Interviewer: The target is the molybdopterin synthase sulfur carrier subunit from Gammaproteobacteria: MVQLQFFASIREALGVGDEQLELPEDVRTVMELRYWLQQRSANWDQALSGTNILTAINHELVQGDANITDGDEIAWFPPVTGG

The starting antibody Fv, numbered sequentially along each chain, is: VH: EVQLQESGPSLVKPSQTLSLTCSVTGDSITSDLWSWIRKFPGNKLEYMGYIDDSGKARYHPSLKSRISITRDTSKNQYYLQLNSVTTEDTATYYCASFLPLVWGAGTTVTVSS VL: DIVLTQSPATLSVTPGDSVSLSCRASQSVNQFLHWYQQKSHESPRLLIKYATTLESGIPSRFSGSGSGTDFTLSINSVETEDFGMYFCQQFKKFPYTFGGGTKLEIK

The two are predicted to dock like this:
């Protein structure tokens, strides 16, 4: 069981800010989880499709892909821009 | 474009509460995360905390017992309260975006009797 | 807390010189580091985001390099408008922290 969090424009696009999820059997990394979530609908696909989306595991930003385990909190933020 | 402007008193007496307002224009405060940062005499910067788009705040551990960051979405403003101030809280206070790409103009607050 | 150590504390140069400013982290921050310039009586100005990406509107004489624990801000051919304070800031792990700064001043 993992805790999902979605912030700012991602939360607005999805209409949800958090979710508890039992990881699918074939999902072991944050990029696999993001891809799995994108398969839910066209709206989920679009909301999570950006190449510059920031990902955090347990309140710490991660670079690229990372392993996830039960009990993790996984968050997605939209790209940070200067205006 | 997003603009941030601090307002509040420039002088606060020790043991009082420092209260500042950040007015945000050019974007809705519910569309991003927003922070307070201060710069001490001697050029030391401290990231005090932030408020997320759901209205939940996170604070620097050293300030957690006396800091509050809140917002009023109808006014497009967010606020800093810092309780029980001492002269060590004398600083220039900035409101800023989350990781901050955009900074306010800054407001200098002196804590003195 | 992740400590960022900037060196040198002061760097005295003549306009036209090229310089490098160092920021060293006490543990890896990957690429989650920004560089700021702050002139007297002004707000900090973002120069480099994500360690290496030049912010829009910043002159190309500024560049950033490094990842992990060692980061460098380079200024090719310093101009008189470049004098001031330079700070690095990590945003990998809360509380987010700033370096102590490097003062770039005229020789």
């Amino acid at each position: 069981m993992v805790q999902l969090q979605f912030f700012a424009s991602i939360r607005e696009a999805l209409g949800v800010g958090d979710e508890q999820l039992e990881l699918p059997e074939d999902v072991r990394t944050v990029m696999e989880l993001r891809y799995w979530l994108q398969q839910r609908s066209a709206n989920w696909d679009q909301a999570l499709s950006g190449t510059n989306i920031l990902t955090a595991i347990n309140h710490e930003l991660v670079q690229g892909d990372a392993n996830i385990t039960d009990g993790d909190e996984i968050a997605w933020f939209p790209p940070v821009t200067g205006g | 474009e997003v603009q941030l402007q601090e307002s509040g008193p420039s002088l606060v007496k020790p043991s009082q509460t420092l209260s500042l307002t950040c007015s945000v224009t050019g974007d809705s405060i519910t569309s991003d995360l927003w922070s307070w940062i201060r710069k001490f005499p001697g050029n030391k910067l401290e990231y005090m905390g932030y408020i997320d788009d759901s209205g939940k705040a996170r604070y620097h551990p050293s300030l957690k017992s006396r800091i509050s960051i809140t917002r009023d979405t109808s006014k497009n403003q967010y606020y800093l309260q810092l309780n029980s101030v001492t002269t060590e809280d004398t600083a220039t206070y900035y409101c800023a975006s989350f990781l901050p790409l955009v900074w306010g103009a800054g407001t200098t607050v002196t804590v003195s009797s | 807390d992740i400590v960022l150590t900037q060196s040198p504390a002061t760097l005295s140069v003549t306009p036209g010189d090229s310089v490098s400013l160092s920021c060293r982290a006490s543990q890896s921050v990957n690429q989650f580091l920004h560089w700021y310039q702050q002139k007297s009586h002004e707000s900090p100005r973002l120069l480099i985001k994500y360690a290496t990406t030049l912010e829009s509107g910043i002159p190309s004489r500024f560049s950033g390099s490094g990842s992990g624990t060692d980061f460098t801000l380079s200024i090719n051919s310093v101009e008189t408008e470049d004098f001031g304070m330079y700070f690095c800031q990590q945003f990998k792990k809360f509380p987010y922290t700033f370096g102590g700064g490097t003062k770039l001043e005229i020789k």

Designer: Every structure and outcome here is computed rather than measured.

Interviewer: What happens with VH Leu99→Tyr / VL Lys92→Ile?

Designer: It ranks worse, and the starting design remains the current lead. VH Leu99 sits against target Val80, while VL Lys92 forms a salt bridge with target Glu60 and hydrogen bonds to the Leu61 backbone. Isoleucine cannot make that salt bridge, but with no reliable pose for the variant, the cause is uncertain.

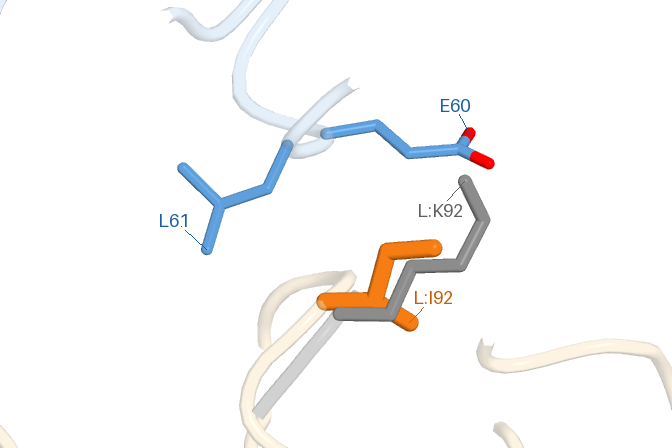
VL Lys92→Ile near target Glu60 and Leu61, with the old side chain gray, the new one orange and target residues blue. In every panel, a dashed line is a polar contact in that particular model; the text follows the consensus of the predictions, so the two can differ.

Interviewer: And VH Arg58→Tyr / VH Leu101→Val?

Designer: This pair ranks better and becomes the current lead. In CDR-H2, Arg58 rests on target His59, which tyrosine only grazes. In CDR-H3, the shorter valine trades target Val80 for Thr81 and keeps Gly82. VL His34 now meets target Val80, and VL Asn30 hydrogen bonds to target Gln63. The loops may settle more comfortably, though neither substitution is isolated.

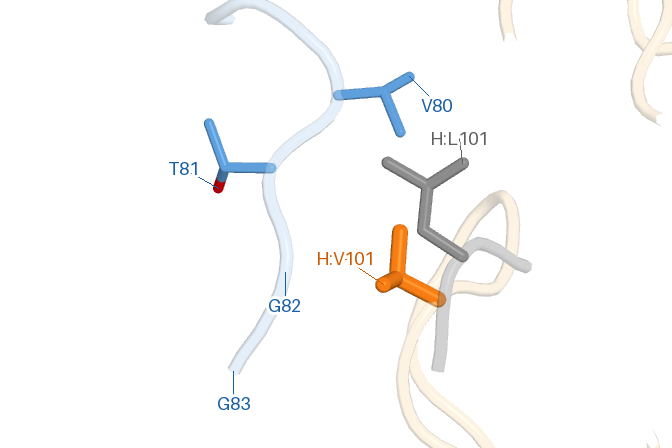
VH Leu101→Val beside target Val80 through Gly83.

Interviewer: How about VH Ser31→Thr / VL Phe32→Leu / VL His34→Gly?

Designer: It ranks far worse, with no dependable pose. In the current lead, VH Ser31 hydrogen bonds to target Glu12, VL Phe32 covers target Leu54 and Leu61 through Gln63, and VL His34 touches target Val80. Removing both rings may leave that largely hydrophobic surface poorly covered.

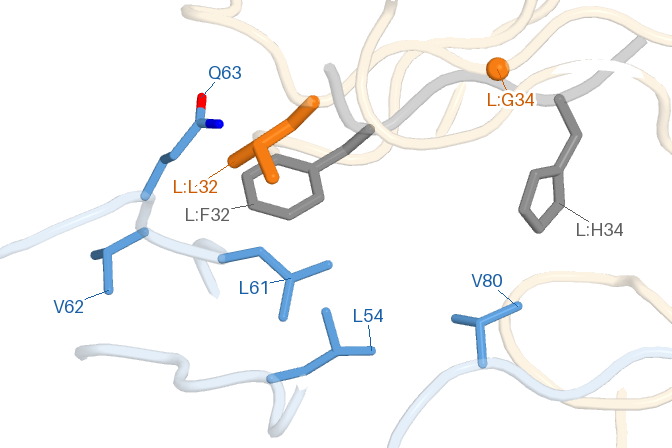
VL Phe32→Leu / VL His34→Gly with target Leu54, Leu61 through Gln63, and Val80.

Interviewer: What of VH Leu99→Tyr / VH Val101→Glu / VL Glu55→Asp?

Designer: The design ranks better, and all three carry forward. VH Tyr99 keeps leucine's contact with target Val80, reaches Leu54 and hydrogen bonds to the Pro78 backbone. VH Glu101 lies against target Val80 and Gly82. VL Asp55 hydrogen bonds to the target's Gly83 backbone, where glutamate only brushed Gly82, and VL Lys49 gains a bond to the target's Thr81 backbone. Polar groups plausibly suit this C-terminal tail because its small residues leave the backbone accessible.

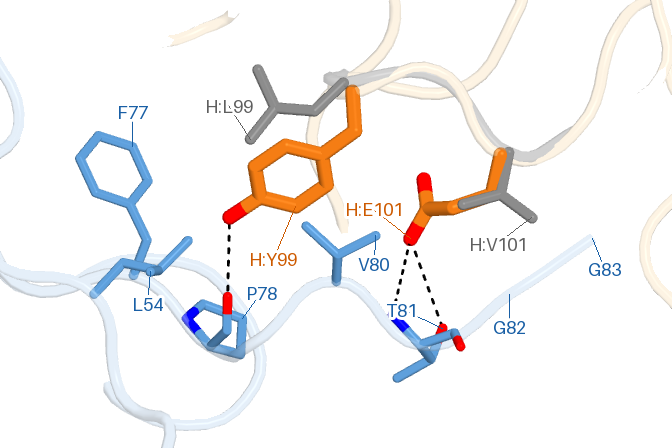
VH Val101→Glu / VH Leu99→Tyr with target Leu54, Phe77, Pro78 and Val80 through Gly83.

Interviewer: Next, VH Ser31→Tyr / VH Phe98→Arg / VL Phe91→Tyr?

Designer: That ranks far worse and yields no trustworthy pose. Besides VH Ser31's bond to target Glu12, the current lead has VH Phe98 on target Phe77 and VL Phe91 on target Leu61 and Val80. A charge or hydroxyl may be costly at those nonpolar contacts.

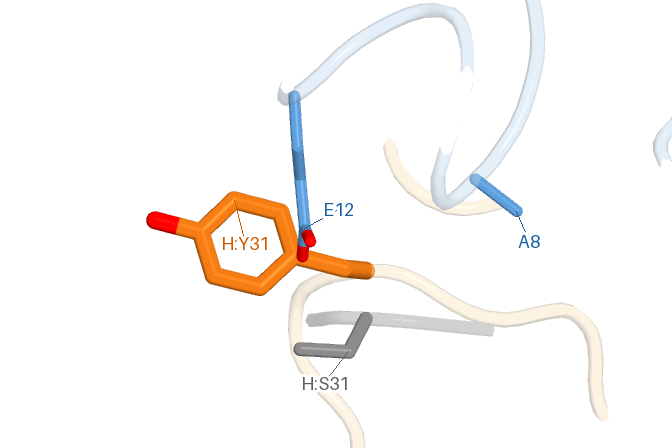
VH Ser31→Tyr, overlaid on the earlier design's pose, near target Ala8 and Glu12.

Interviewer: And VH Tyr99→Ile / VH Glu101→Ser / VL Asp55→Gln?

Designer: This one ranks far worse. VH Ile99 keeps target Val80 but loses Leu54 and the Pro78 bond. VH Ser101 and VL Gln55 only skim the target's tail, and the bonds to its Gly83 and Thr81 backbone disappear. That loosened hold probably explains the drop.

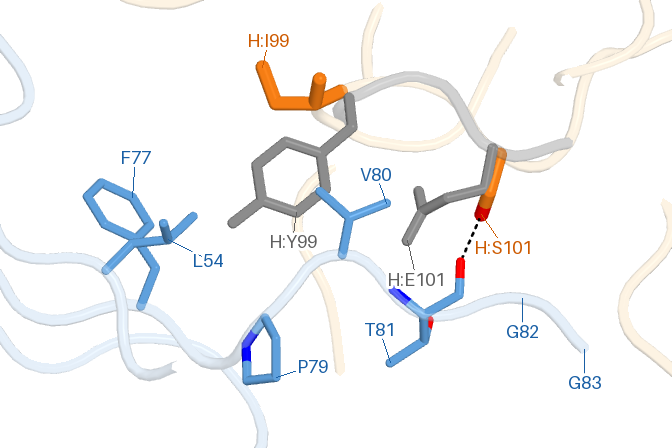
VH Tyr99→Ile / VH Glu101→Ser with target Leu54, Phe77 and Pro79 through Gly83.

Interviewer: What about VH Asp52→Val / VH Phe98→Trp / VL Asp55→Asn?

Designer: Against the current lead it ranks far worse, and its placement is uncertain. VH Asp52 and VH Phe98 ordinarily meet target Phe7 and Phe77 respectively, and VL Asp55 bonds to target Gly83. Tryptophan may be too bulky, or the lost charges may matter; the effects can't be separated.

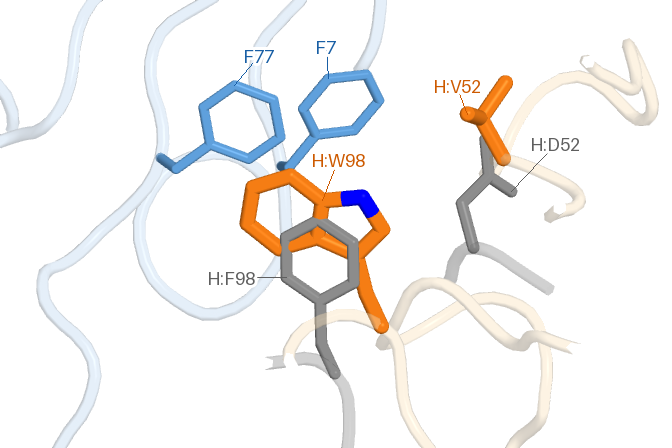
VH Phe98→Trp / VH Asp52→Val beside target Phe7 and Phe77.

Interviewer: How does VL His34→Trp / VL Lys49→Leu / VL Lys93→Tyr fare?

Designer: It ranks far worse, without a credible pose. VL His34 and the framework residue VL Lys49 both contact target Val80, while VL Lys93 lies against target Glu60. Leucine cannot reproduce the lysine side chain's hydrogen bonding at target Thr81, and tryptophan could crowd the tail.

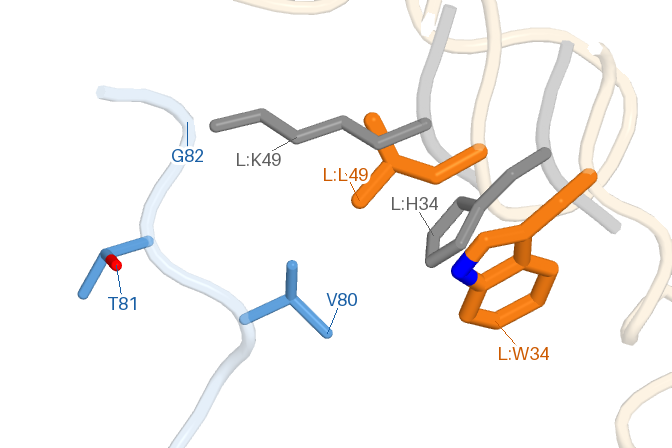
VL Lys49→Leu / VL His34→Trp near target Val80 through Gly82.

Interviewer: And VH Ser54→Asp / VL His34→Phe?

Designer: The pair ranks far worse. VH Asp54 gains a salt bridge to target Arg11, which serine hardly reaches, but also approaches the like-charged target Asp18. VL Phe34 still contacts target Val80, yet the backbone bonds to target Thr81 and Gly83 vanish. Repulsion and a disturbed tail could each outweigh the new bridge.

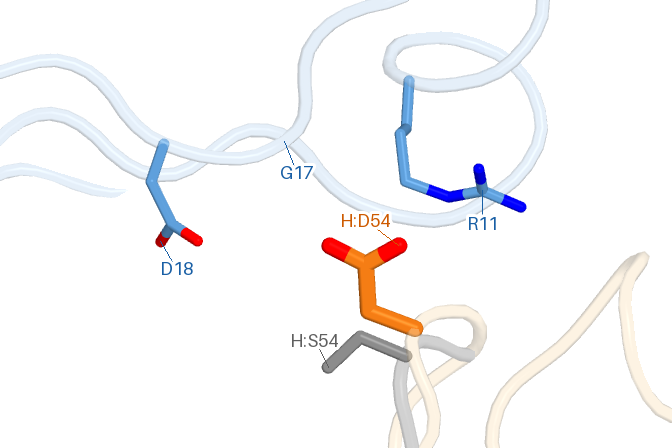
VH Ser54→Asp with target Arg11, Gly17 and Asp18.

Interviewer: What comes of VH Thr30→Arg / VL Tyr50→Trp?

Designer: They rank far worse together. VH Arg30 finds no lasting contact, where threonine grazed target Glu12, and neighboring VH Ser31 loses its bond to that glutamate. VL Trp50 touches target Leu54 and Val80 but gives up tyrosine's bond to the Val80 backbone. Extra ring surface seems not to repay the lost hydrogen bonds.

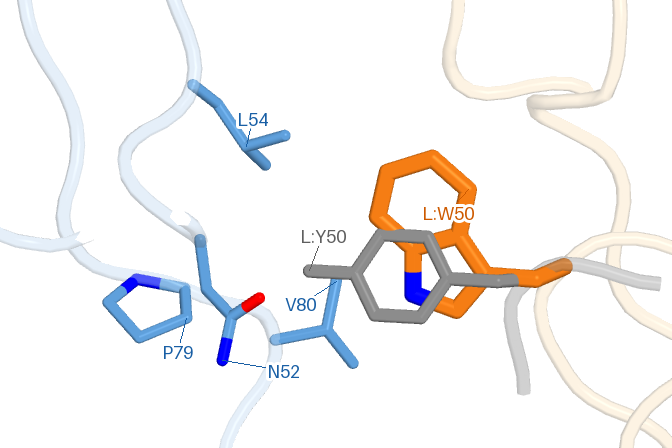
VL Tyr50→Trp among target Asn52, Leu54, Pro79 and Val80.

Interviewer: Now VL Leu33→Phe / VL His34→Asn / VL Lys92→Ile?

Designer: This ranks better, giving a new current lead. VL Ile92 loses the salt bridge but lies against target Glu60 and Leu61, keeping the main-chain bond to Leu61. VL residue 33 has no stable target contact before or after, and VL Asn34 lets go of target Val80. VH Glu101 shifts from target Gly82 to Thr81, while bonds to target Glu12 and Gln63 disappear. The contacts don't clearly explain the gain. VL Ile92 and VH Tyr99, which ranked worse together at first, now coexist, so context evidently matters.

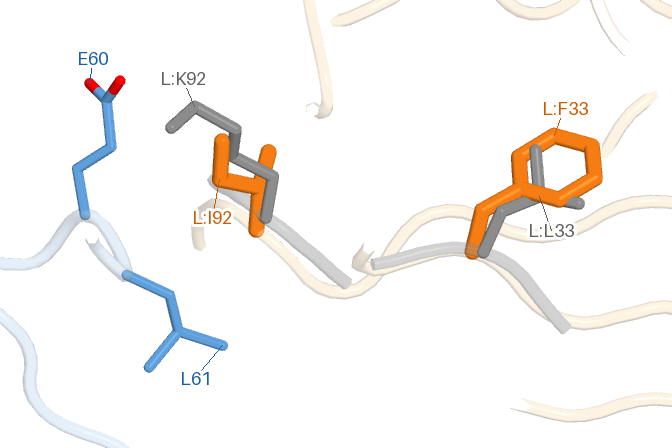
VL Lys92→Ile / VL Leu33→Phe with target Glu60 and Leu61.

Interviewer: And VH Tyr99→Leu / VH Glu101→Met / VL Asp55→Glu?

Designer: The result ranks far worse. VH Leu99 and VH Met101 retain only target Val80, losing Leu54, Pro79 and the hydrogen bonds to Pro78 and Thr81. The longer VL Glu55 misses the bond to target Gly83. VH Ser31 regains target Glu12, but that apparently cannot replace the polar hold on the tail.

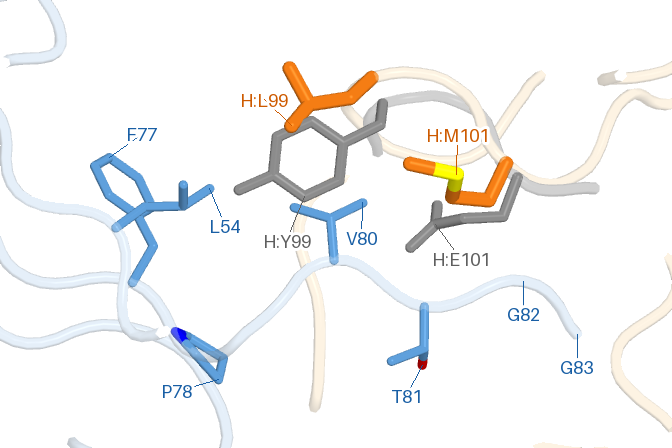
VH Glu101→Met / VH Tyr99→Leu with target Leu54, Phe77, Pro78 and Val80 through Gly83.

Interviewer: How about VH Glu101→Tyr / VL Phe91→Trp / VL Phe94→Ala?

Designer: It ranks far worse. VH Tyr101 touches target Val80 and Thr81 without glutamate's hydrogen bonds, and VL Asp55 loses target Gly83. VL Trp91 adds target Leu54, while VL Ala94 drops a faint contact with target His59. Again, bulk seems a poor exchange for hydrogen bonds.

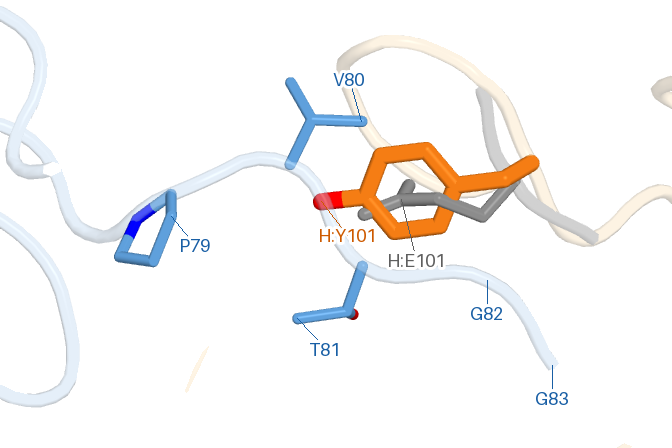
VH Glu101→Tyr beside target Pro79 through Gly83.

Interviewer: What about VH Phe98→Leu / VL Asp55→Glu / VL Phe91→Leu?

Designer: That design ranks far worse and has no reliable pose. Leucines may underfill the spaces the phenylalanines occupy against target Phe77, Leu61 and Val80, and glutamate may again miss target Gly83.

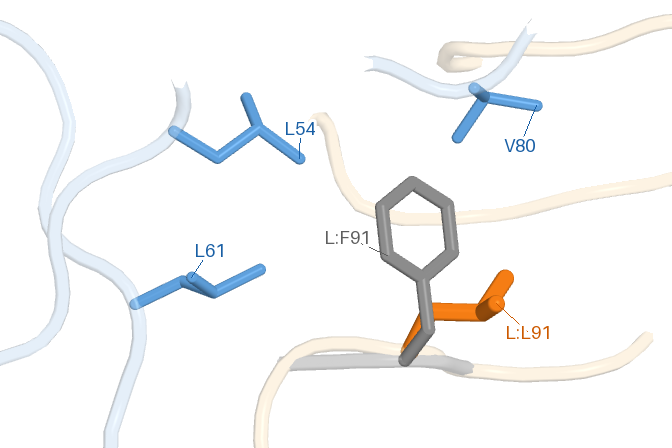
VL Phe91→Leu, overlaid on the earlier design's pose, with target Leu54, Leu61 and Val80.

Interviewer: And VH Leu33→Thr / VL Lys49→Tyr?

Designer: These rank far worse, leaving the pose unresolved. VH Leu33 covers target Phe7 and Ala8, where threonine offers less nonpolar surface. VL Lys49 runs alongside target Val80, where a rigid ring might fit poorly.

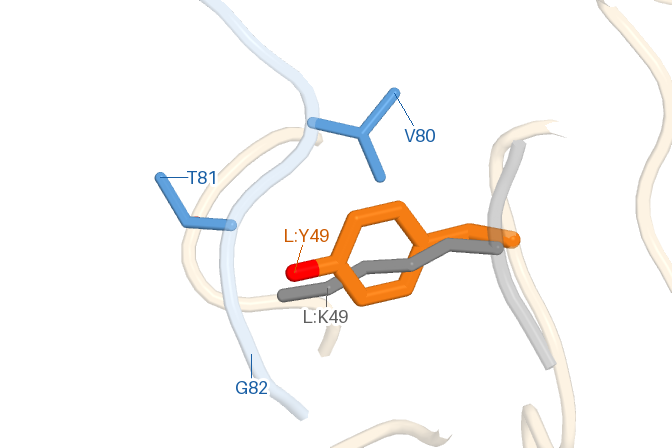
VL Lys49→Tyr, overlaid on the earlier design's pose, near target Val80 through Gly82.

Interviewer: What does VH Asp53→Tyr / VL Phe94→Asn do?

Designer: It ranks far worse, with no convincing pose. VH Asp53 bonds to the target's Ala8 backbone and forms a salt bridge with Arg11, whereas VL Phe94 only brushes target His59. Losing the aspartate is the likelier cause, though it isn't tested alone.

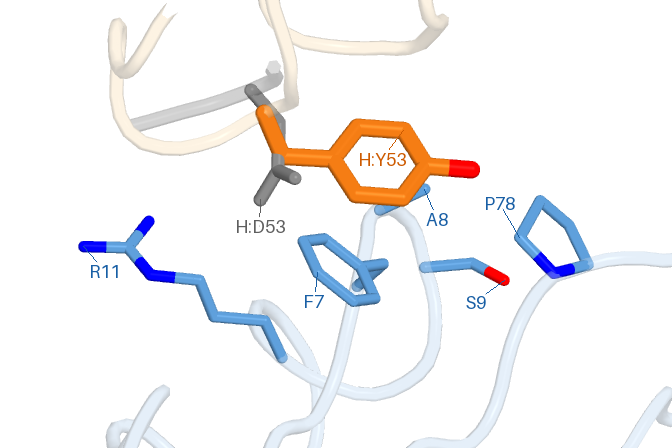
VH Asp53→Tyr, overlaid on the earlier design's pose, with target Phe7 through Ser9, Arg11 and Pro78.

Interviewer: Which design is best overall?

Designer: The current lead ranks far better than the start and has a confidently predicted interface. It carries VH Arg58→Tyr / VH Leu99→Tyr / VH Leu101→Glu / VL Leu33→Phe / VL His34→Asn / VL Glu55→Asp / VL Lys92→Ile.

Its sequence is: VH: EVQLQESGPSLVKPSQTLSLTCSVTGDSITSDLWSWIRKFPGNKLEYMGYIDDSGKAYYHPSLKSRISITRDTSKNQYYLQLNSVTTEDTATYYCASFYPEVWGAGTTVTVSS VL: DIVLTQSPATLSVTPGDSVSLSCRASQSVNQFFNWYQQKSHESPRLLIKYATTLDSGIPSRFSGSGSGTDFTLSINSVETEDFGMYFCQQFIKFPYTFGGGTKLEIK

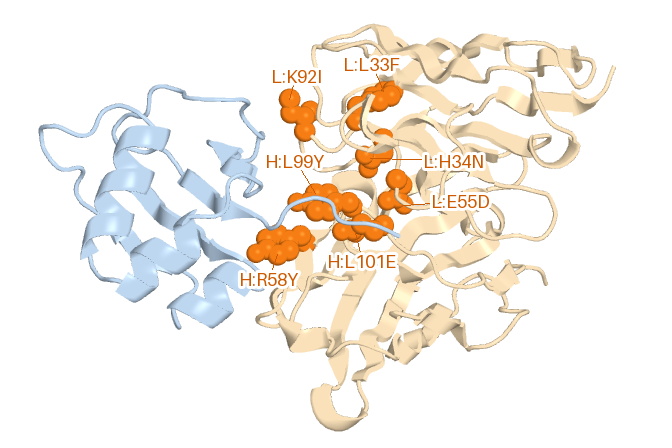
The whole final complex, target pale blue and binder pale orange, with side chains that differ from the start as orange spheres.

Interviewer: So what does this target want from a binder?

Designer: The predictions favor surrounding target Val80 while hydrogen bonding along the stretch from Pro78 to Gly83. Tyrosines at VH 99 and VL 50 do both, VH Glu101 bonds to target Thr81, the short VL Asp55 bonds to target Gly83, and VL Lys49 flanks target Val80.

They also favor phenylalanines at VH 98, against target Phe77, and at VL 32 and 91, around target Leu61. VH Leu33 covers target Phe7 and Ala8, and the acidic VH Asp53 pairs with target Arg11. VL 92 keeps its main-chain bond to target Leu61 and can do without a charge.

Since the substitutions come in groups, the cautions are tentative: avoid resizing those phenylalanines, placing a bulkier ring at VL 34, adding an acid near target Asp18, or trading the tail's hydrogen bonds for hydrophobic bulk.